Student: The target is bacterial endonuclease V.

Target sequence: MSENRAFPLPQTIAEAIDLQIRLRERVREEPLDTDCLRLVAGTDVSFERFGSEAWAGIVVLRMEDMQVVDEVAVRTVVRFPYVPGLLSFRESPPLLEAWEQLRTKPDVVLCDAHGRAHPRRFGMACHFGLLVDTPTIGCAKSLLCGEVETMSPMGDWLPIHDGNELIGAALCTQPHARPVYVSIGHRVDLPSAIEVVRRCVRKHRIPEPLRLAHELVTRARKAPL

Starting minibinder: MRVEVLENELEPEEAEAIARLVKEFFSRVDRRASRKEPILVAEELFEEIQKASPLAIKGIDFDDDGNLVQEFRRPGSPERLVLRLRLEFR

In silico complex, binder last:
Amino acid sequence: MSENRAFPLPQTIAEAIDLQIRLRERVREEPLDTDCLRLVAGTDVSFERFGSEAWAGIVVLRMEDMQVVDEVAVRTVVRFPYVPGLLSFRESPPLLEAWEQLRTKPDVVLCDAHGRAHPRRFGMACHFGLLVDTPTIGCAKSLLCGEVETMSPMGDWLPIHDGNELIGAALCTQPHARPVYVSIGHRVDLPSAIEVVRRCVRKHRIPEPLRLAHELVTRARKAPL
Amino acid sequence: MRVEVLENELEPEEAEAIARLVKEFFSRVDRRASRKEPILVAEELFEEIQKASPLAIKGIDFDDDGNLVQEFRRPGSPERLVLRLRLEFR
Repeated sequence: MSENRAFPLPQTIAEAIDLQIRLRERVREEPLDTDCLRLVAGTDVSFERFGSEAWAGIVVLRMEDMQVVDEVAVRTVVRFPYVPGLLSFRESPPLLEAWEQLRTKPDVVLCDAHGRAHPRRFGMACHFGLLVDTPTIGCAKSLLCGEVETMSPMGDWLPIHDGNELIGAALCTQPHARPVYVSIGHRVDLPSAIEVVRRCVRKHRIPEPLRLAHELVTRARKAPL
Repeated sequence: MRVEVLENELEPEEAEAIARLVKEFFSRVDRRASRKEPILVAEELFEEIQKASPLAIKGIDFDDDGNLVQEFRRPGSPERLVLRLRLEFR
């Protein structure tokens, strides 16, 4: 019998929500010096159709050339139900397990998830960033909450607001493609988050750290036991 | 308000009970609640269904067409059982 004890899981939806509300007060919004970043990571979590198995992957790349310098994939058990506002409770334990196996720790992490673009301003990028005390950025494929301000372009991105609150950016990474949805996690501000994502884009809509993390998890999921 | 079963991997009685609960839940929702974010609605509905069902609810979401998608497990089984409901308001 093994249990993930790095972060105890709440027993109910109400407890999970209360925990998010308490933990969000520990999230730090601050400029990140993007000129000093040497290593960037991408993360992905995938789930088995039958059973509670999950595969989590982390890929660490050099910012300069997007070359892979470390990668970890783990296969583990998910113990929290799928509820869209509470995904961090499913995904953070597998990702933390993978993080602990990295030999090369990154300076910043891109998460295939939201940060502050979340009903309680505490998405998976915020949660994971607190757990590992590392700058994190949410870079999701679709909008979770709020509305994109299509009439207020800021160059290559559009603001995402929830009411009067700026919670993220819909960033154009490729011509004529759907945007990626950037939001701050931990120890980053929105201008820095957008710049890091820009520097990680190559030929695809999805930034290289996230694209390669997805490929790693896909290979791990298909591998023989 | 009507609820239509689009996909059901539960027993018919189980699906019917959950569909009735969902219909009752949304009948209680006043017009102001229709402006709630779908995520907050999903969280409340998860708790309501879990209180009323002996099945372990393992997930809830809205699909791209606005249908309610739910996933269940029977005790001791790894099998994922899907229930998809179309929600018609009015």

All structures and binding changes here are computed predictions, not measurements. What happens with arginine in place of the binder's Glu79?

Tutor: Predicted affinity falls. Glu79 sits in a loop without lasting target contact, and this candidate has no reliably modelled pose, so contacts don't explain the loss. The starting design remains the current lead.

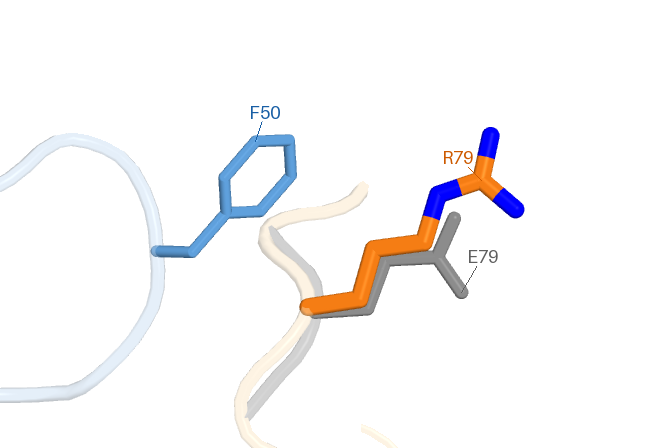
Arginine in place of Glu79, overlaid on the earlier pose near target Phe50, with the old side chain gray, the new one orange and target residues blue. Only one of the repeated predictions is pictured each time, with dashes for its possible hydrogen bonds; a bond that most other predictions lack is treated as absent in the text.

Student: What about arginine in place of Glu43?

Tutor: That is expected to reduce affinity sharply. Glu43, on the binder's second helix, rests against target Ile17 and Val83 and forms a salt bridge with target Arg120. The new pose is uncertain, but reversing the charge probably turns that attraction into repulsion.

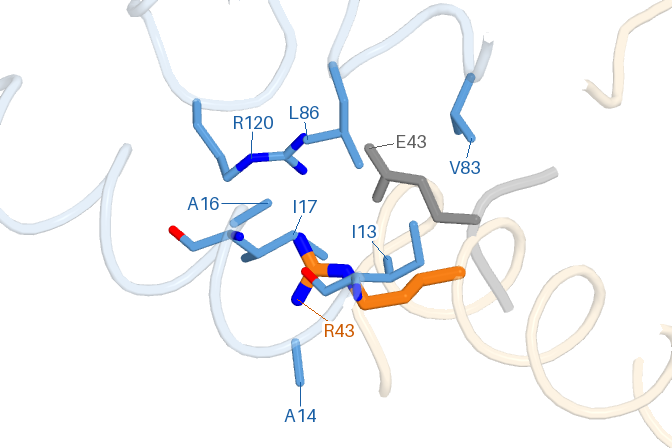
Arginine in place of Glu43, overlaid on the earlier pose near target Ile17, Val83 and Arg120.

Student: And histidine in place of Phe46, together with aspartate in place of Pro78?

Tutor: This candidate badly underperforms in silico. Phe46, also on the second helix, meets a hydrophobic patch of target Ile13, Pro81 and Val83, while the binder's loop residue Pro78 has no regular partner. A more polar ring may suit that patch poorly, but the pose is unreliable, and this pair alone cannot separate the swaps.

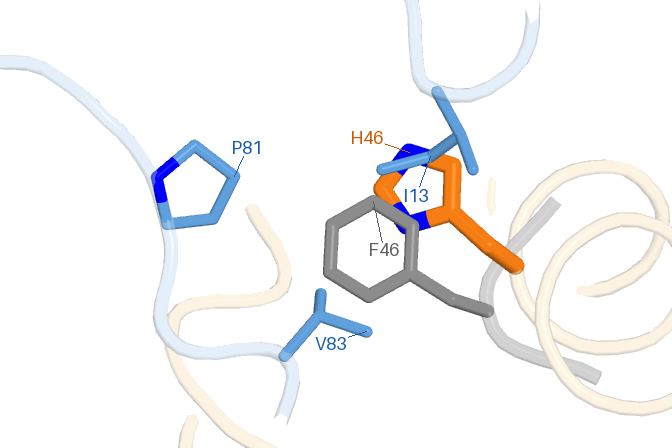
Histidine in place of Phe46, overlaid on the earlier pose near target Ile13, Pro81 and Val83.

Student: How does isoleucine in place of Phe46 fare?

Tutor: It is predicted to impair binding severely, and no dependable pose emerges. Isoleucine is hydrophobic too, but shorter and branched, which suggests that the patch needs the reach and flat face of the phenyl ring.

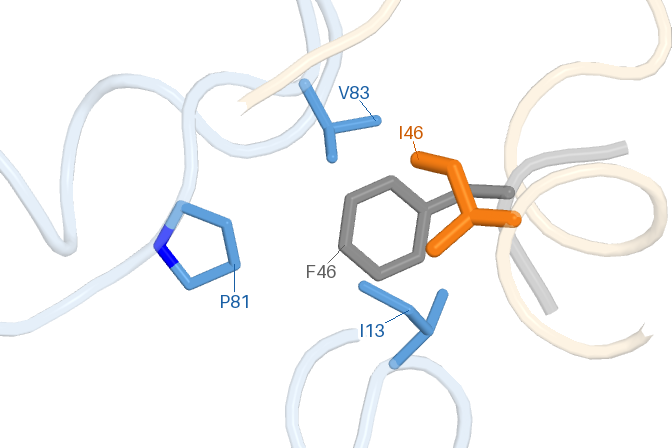
Isoleucine in place of Phe46, overlaid on the earlier pose near target Ile13, Pro81 and Val83.

Student: What does isoleucine in place of Val69 do?

Tutor: It is expected to enhance affinity. On the binder's third strand, valine makes no consistent target contact, whereas isoleucine reaches target Phe50. The extra carbon plausibly buries more nonpolar surface against that ring. This candidate becomes the current lead.

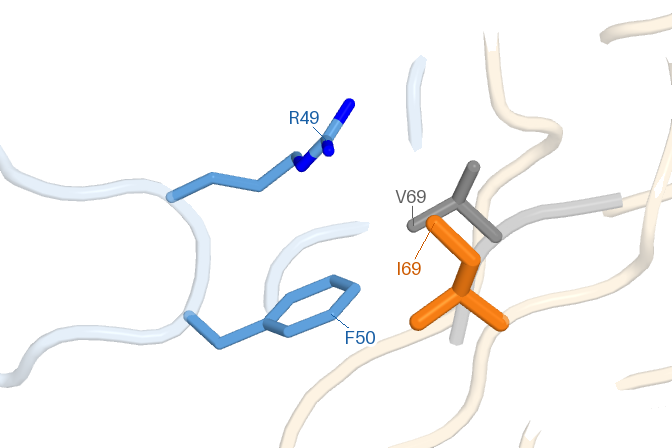
Isoleucine in place of Val69, beside target Arg49 and Phe50.

Student: And glutamine in place of Lys58?

Tutor: Predicted affinity rises, and the swap is kept. Either residue, on the binder's second strand, makes a backbone-to-backbone hydrogen bond with target Tyr82. That bond needs no particular side chain, so the contacts leave the gain unexplained.

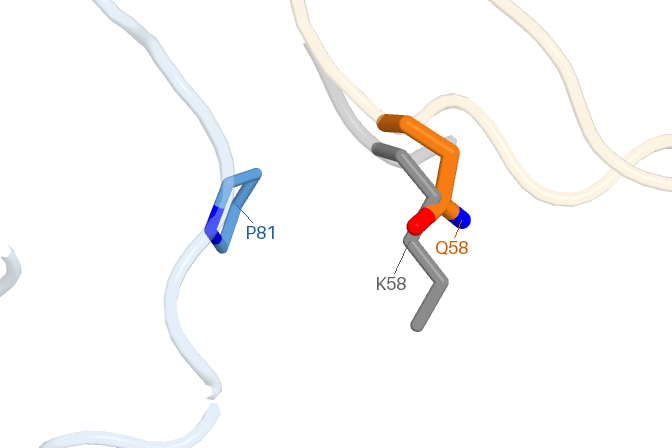
Glutamine in place of Lys58, beside target Pro81.

Student: What about proline in place of Ala33?

Tutor: It outperforms the current lead in silico and is carried forward. Neither residue engages the target steadily from this binder loop. Proline restricts the backbone and might steady the approach to the second helix, though that is only an inference.

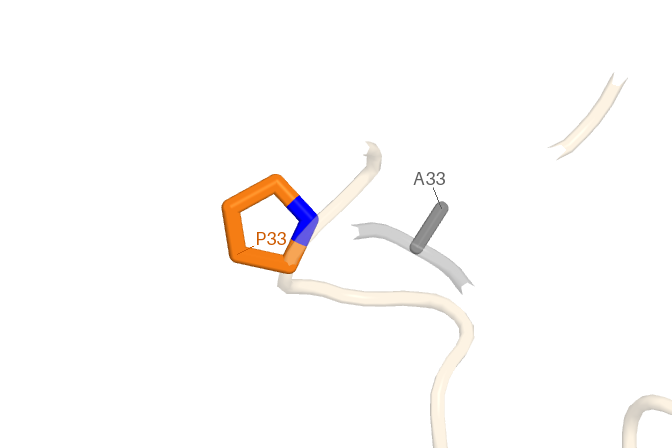
Proline in place of Ala33, with the old binder overlaid on the new pose and no target residue close enough to draw.

Student: How about glutamine in place of Glu43?

Tutor: That is expected to hurt, so glutamate stays. Glutamine still touches target Ile13 and Val83 and adds a hydrogen bond to the backbone of target Pro84, but it loses the Ile17 contact and the Arg120 salt bridge. The two side chains are similar in size, which points to the negative charge as what matters.

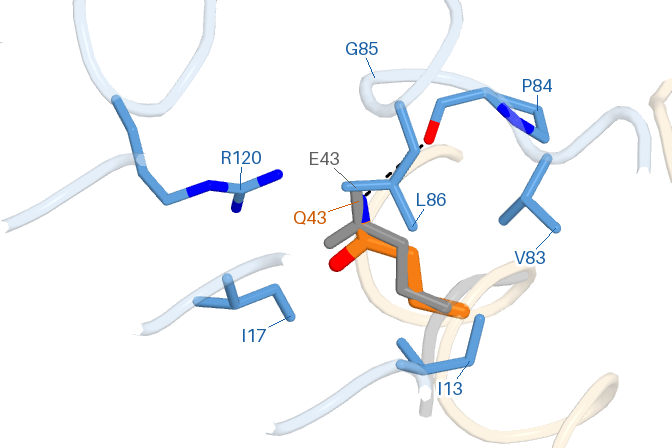
Glutamine in place of Glu43, among target Ile13, Ile17, Val83, Pro84 and Arg120.

Student: And glutamine in place of Glu71?

Tutor: Predicted affinity falls, and the current lead stands. Both side chains lie against target Phe50 from the binder's third strand. Nearby, binder Asp61 loses its own contact with that ring, which may contribute.

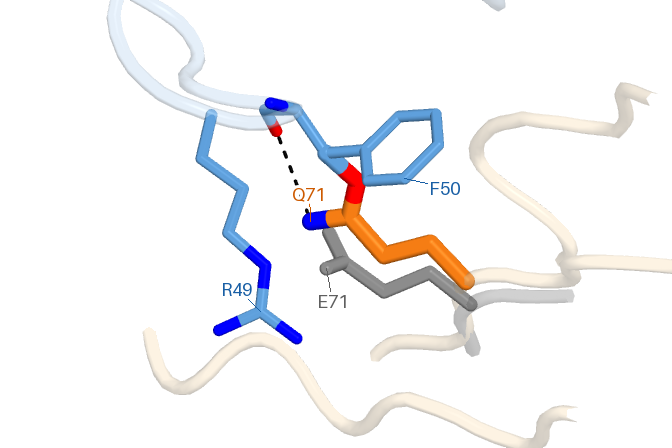
Glutamine in place of Glu71, beside target Arg49 and Phe50.

Student: What happens with asparagine in place of Phe46?

Tutor: It is expected to reduce affinity greatly. The candidate cannot be placed with confidence, but a small polar amide seems a poor substitute for a ring covering target Ile13, Pro81 and Val83.

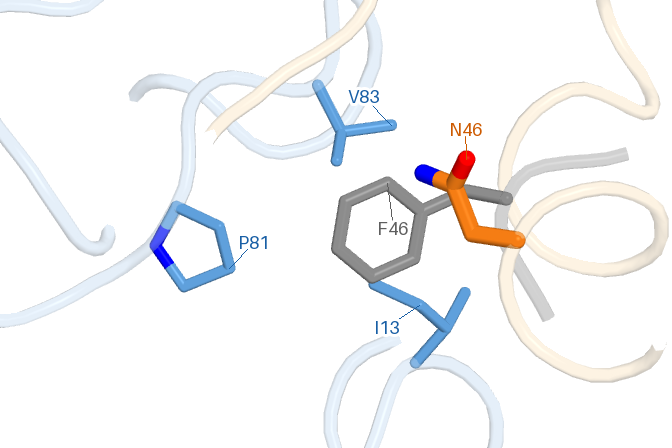
Asparagine in place of Phe46, overlaid on the earlier pose near target Ile13, Pro81 and Val83.

Student: And histidine in place of Phe46 on its own?

Tutor: Predicted affinity drops steeply. Histidine touches target Ile13, Pro81 and Val83 just as phenylalanine does, so the likely problem is burying its polar nitrogens against nonpolar groups. This swap alone could account for the earlier loss when it was paired with aspartate in place of Pro78.

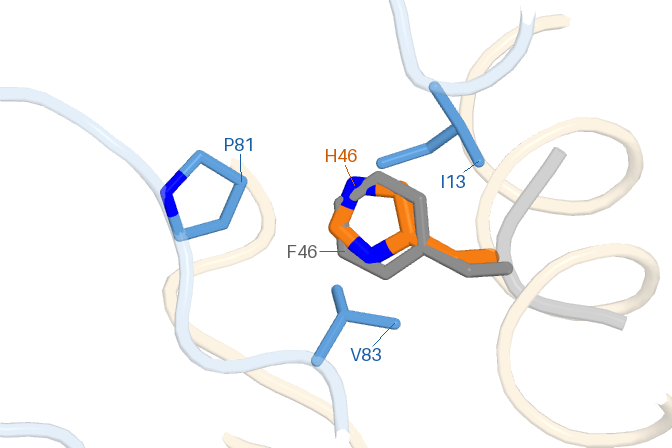
Histidine in place of Phe46, beside target Ile13, Pro81 and Val83.

Student: What does tryptophan in place of Glu43 do?

Tutor: It is predicted to impair binding heavily, with no trustworthy pose. Tryptophan cannot form the salt bridge to target Arg120, and its bulk may fit badly where glutamate meets target Ile13, Ile17 and Val83.

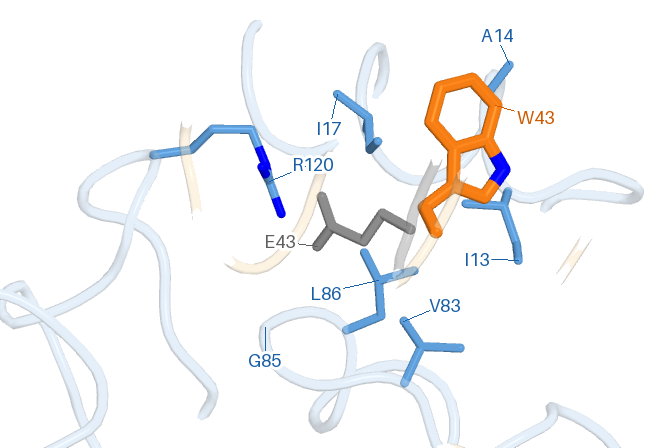
Tryptophan in place of Glu43, among target Ile13, Ile17, Val83 and Arg120.

Student: How does methionine in place of Gln70 fare?

Tutor: The swap is expected to help, and it joins the current lead. This position on the binder's third strand has no persistent target contact before or after, so the interface offers no direct explanation.

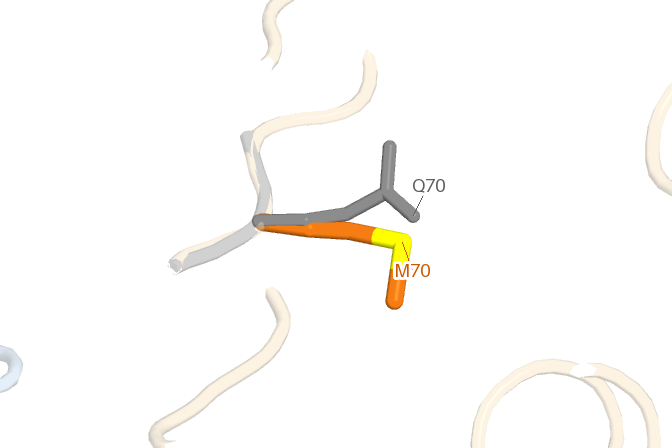
Methionine in place of Gln70, with no target residue close enough to draw.

Student: With that methionine present, what about glutamine in place of Glu43?

Tutor: It underperforms in silico, this time by a wide margin. Glutamine again gives up target Ile17 and the Arg120 salt bridge, while touching target Ile13 and Val83 and hydrogen bonding to the Pro84 backbone. The binder also shifts on the target, suggesting that the charge pair helps position it.

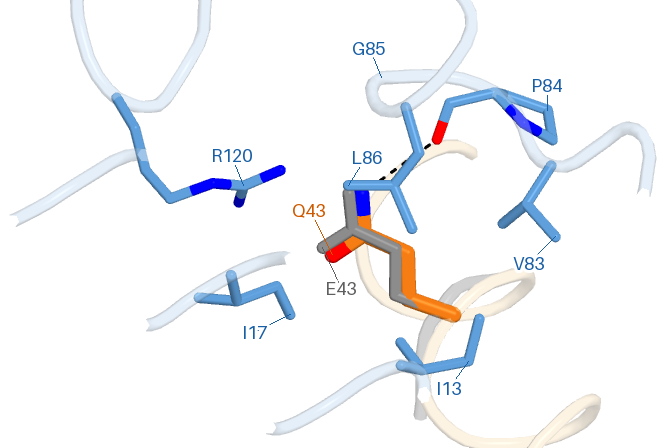
Glutamine in place of Glu43, among target Ile13, Ile17, Val83, Pro84 and Arg120.

Student: And methionine in place of Ile60?

Tutor: Predicted affinity falls sharply. This second-strand position keeps its backbone hydrogen bond with target Tyr82 but loses its packing against target Val83. Binder Glu47 gains a hydrogen bond to the backbone of target Ala14, and binder Asp61 meets target Pro84, apparently without compensating. Branched isoleucine probably suits both the strand and the hydrophobic patch better than flexible methionine.

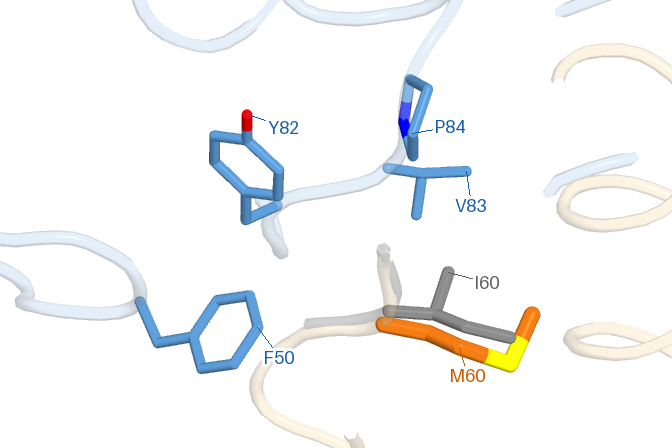
Methionine in place of Ile60, beside target Phe50, Tyr82, Val83 and Pro84.

Student: What about lysine in place of Pro38, together with glutamine in place of Glu71?

Tutor: The pair is predicted to improve binding, and both enter the current lead. Position 38, on the binder's second helix, has no stable target contact either way, and position 71 stays against target Phe50. Elsewhere, binder Arg35 now touches target Leu144, hydrogen bonds to the backbone of target Gly146 and forms a salt bridge with target Glu147, while binder Ile39 loses target Pro84.

Glutamine alone lowers predicted affinity in an earlier lead, so replacing proline may be what lets the helix bring Arg35 into reach. Lysine is never tried alone, however, so the credit belongs to the pair.

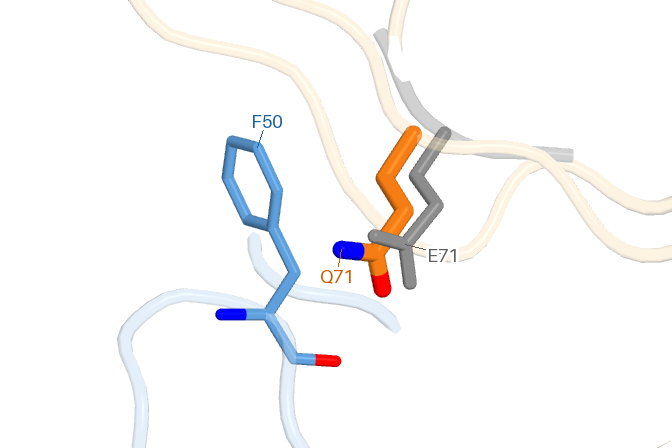
Glutamine in place of Glu71, beside target Phe50.

Student: What does alanine in place of Glu24 do?

Tutor: Predicted affinity is essentially unchanged, so the swap is not kept. Neither residue makes sustained target contact from the binder's first helix, which fits a neutral result.

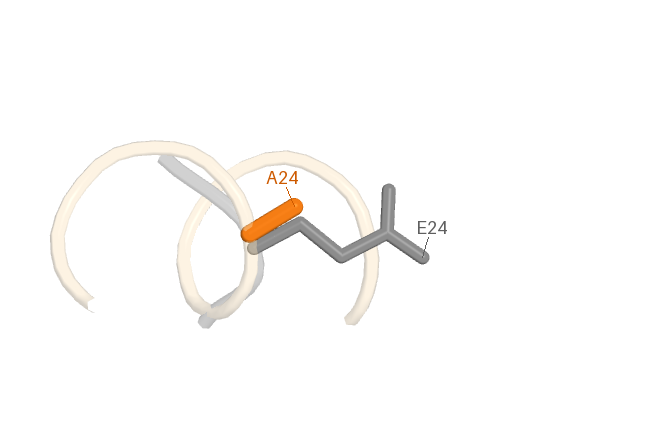
Alanine in place of Glu24, with no target residue close enough to draw.

Student: And tyrosine in place of Phe62?

Tutor: It performs about the same in silico, and phenylalanine stays. Either ring, on the binder's second strand, only grazes target Arg49. Binder Arg35 and Ile39 gain contacts with target Cys145 and Pro84, respectively, while binder Lys36 loses its packing against target Cys145 and Asp162, and binder Glu43 loses target Ile13. These changes may roughly cancel.

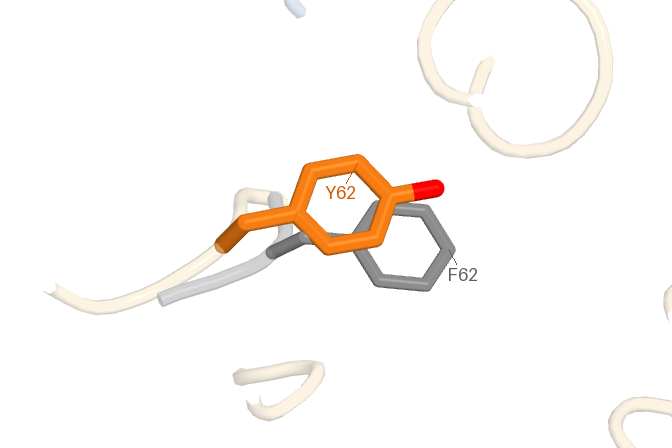
Tyrosine in place of Phe62, with no target residue close enough to draw.

Student: Which design comes out best overall?

Tutor: The one carrying Pro33, Lys38, Gln58, Ile69, Met70 and Gln71. It far outperforms the start in silico, and its interface is confidently predicted.

Its sequence is: MRVEVLENELEPEEAEAIARLVKEFFSRVDRRPSRKEKILVAEELFEEIQKASPLAIQGIDFDDDGNLIMQFRRPGSPERLVLRLRLEFR

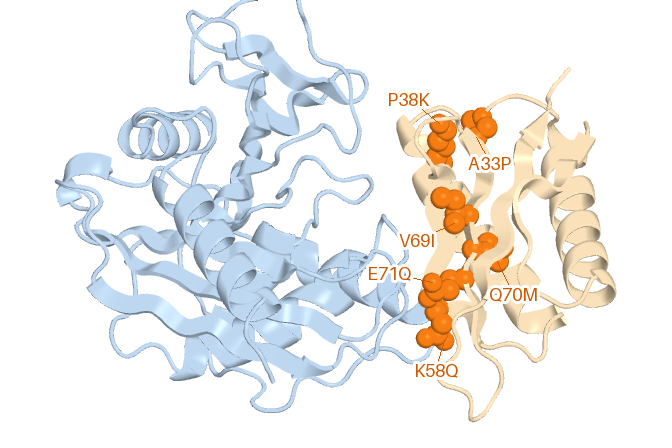
The whole final complex, with the target pale blue, the binder pale orange and side chains that differ from the start as orange spheres.

Student: So what does this target want from a binder?

Tutor: The predictions favor a hydrophobic center, with binder Phe46 against target Ile13, Pro81 and Val83, and binder Ile60 against that same valine. Beside it, they favor negatively charged Glu43 facing target Arg120. Binder positions 58 and 60 hold target Tyr82 through backbone hydrogen bonds, with glutamine preferred to lysine at 58.

Around that center, the favored design brings Ile69, Gln71 and Asp61 against target Phe50, with Asp61 also pairing with target Arg49. On the helix, nonpolar Ile39 meets target Pro119 and Leu144, while positive Arg35 and Lys36 pair with target Glu147 and Asp162. No swap directly tests binder positions 35, 36, 39 or 61.

The predictions argue against histidine, asparagine or isoleucine at 46, a neutral or positive side chain at 43, and methionine at 60. They favor preserving that center and seeking gains around its edges, including positions that make no steady contact with the target.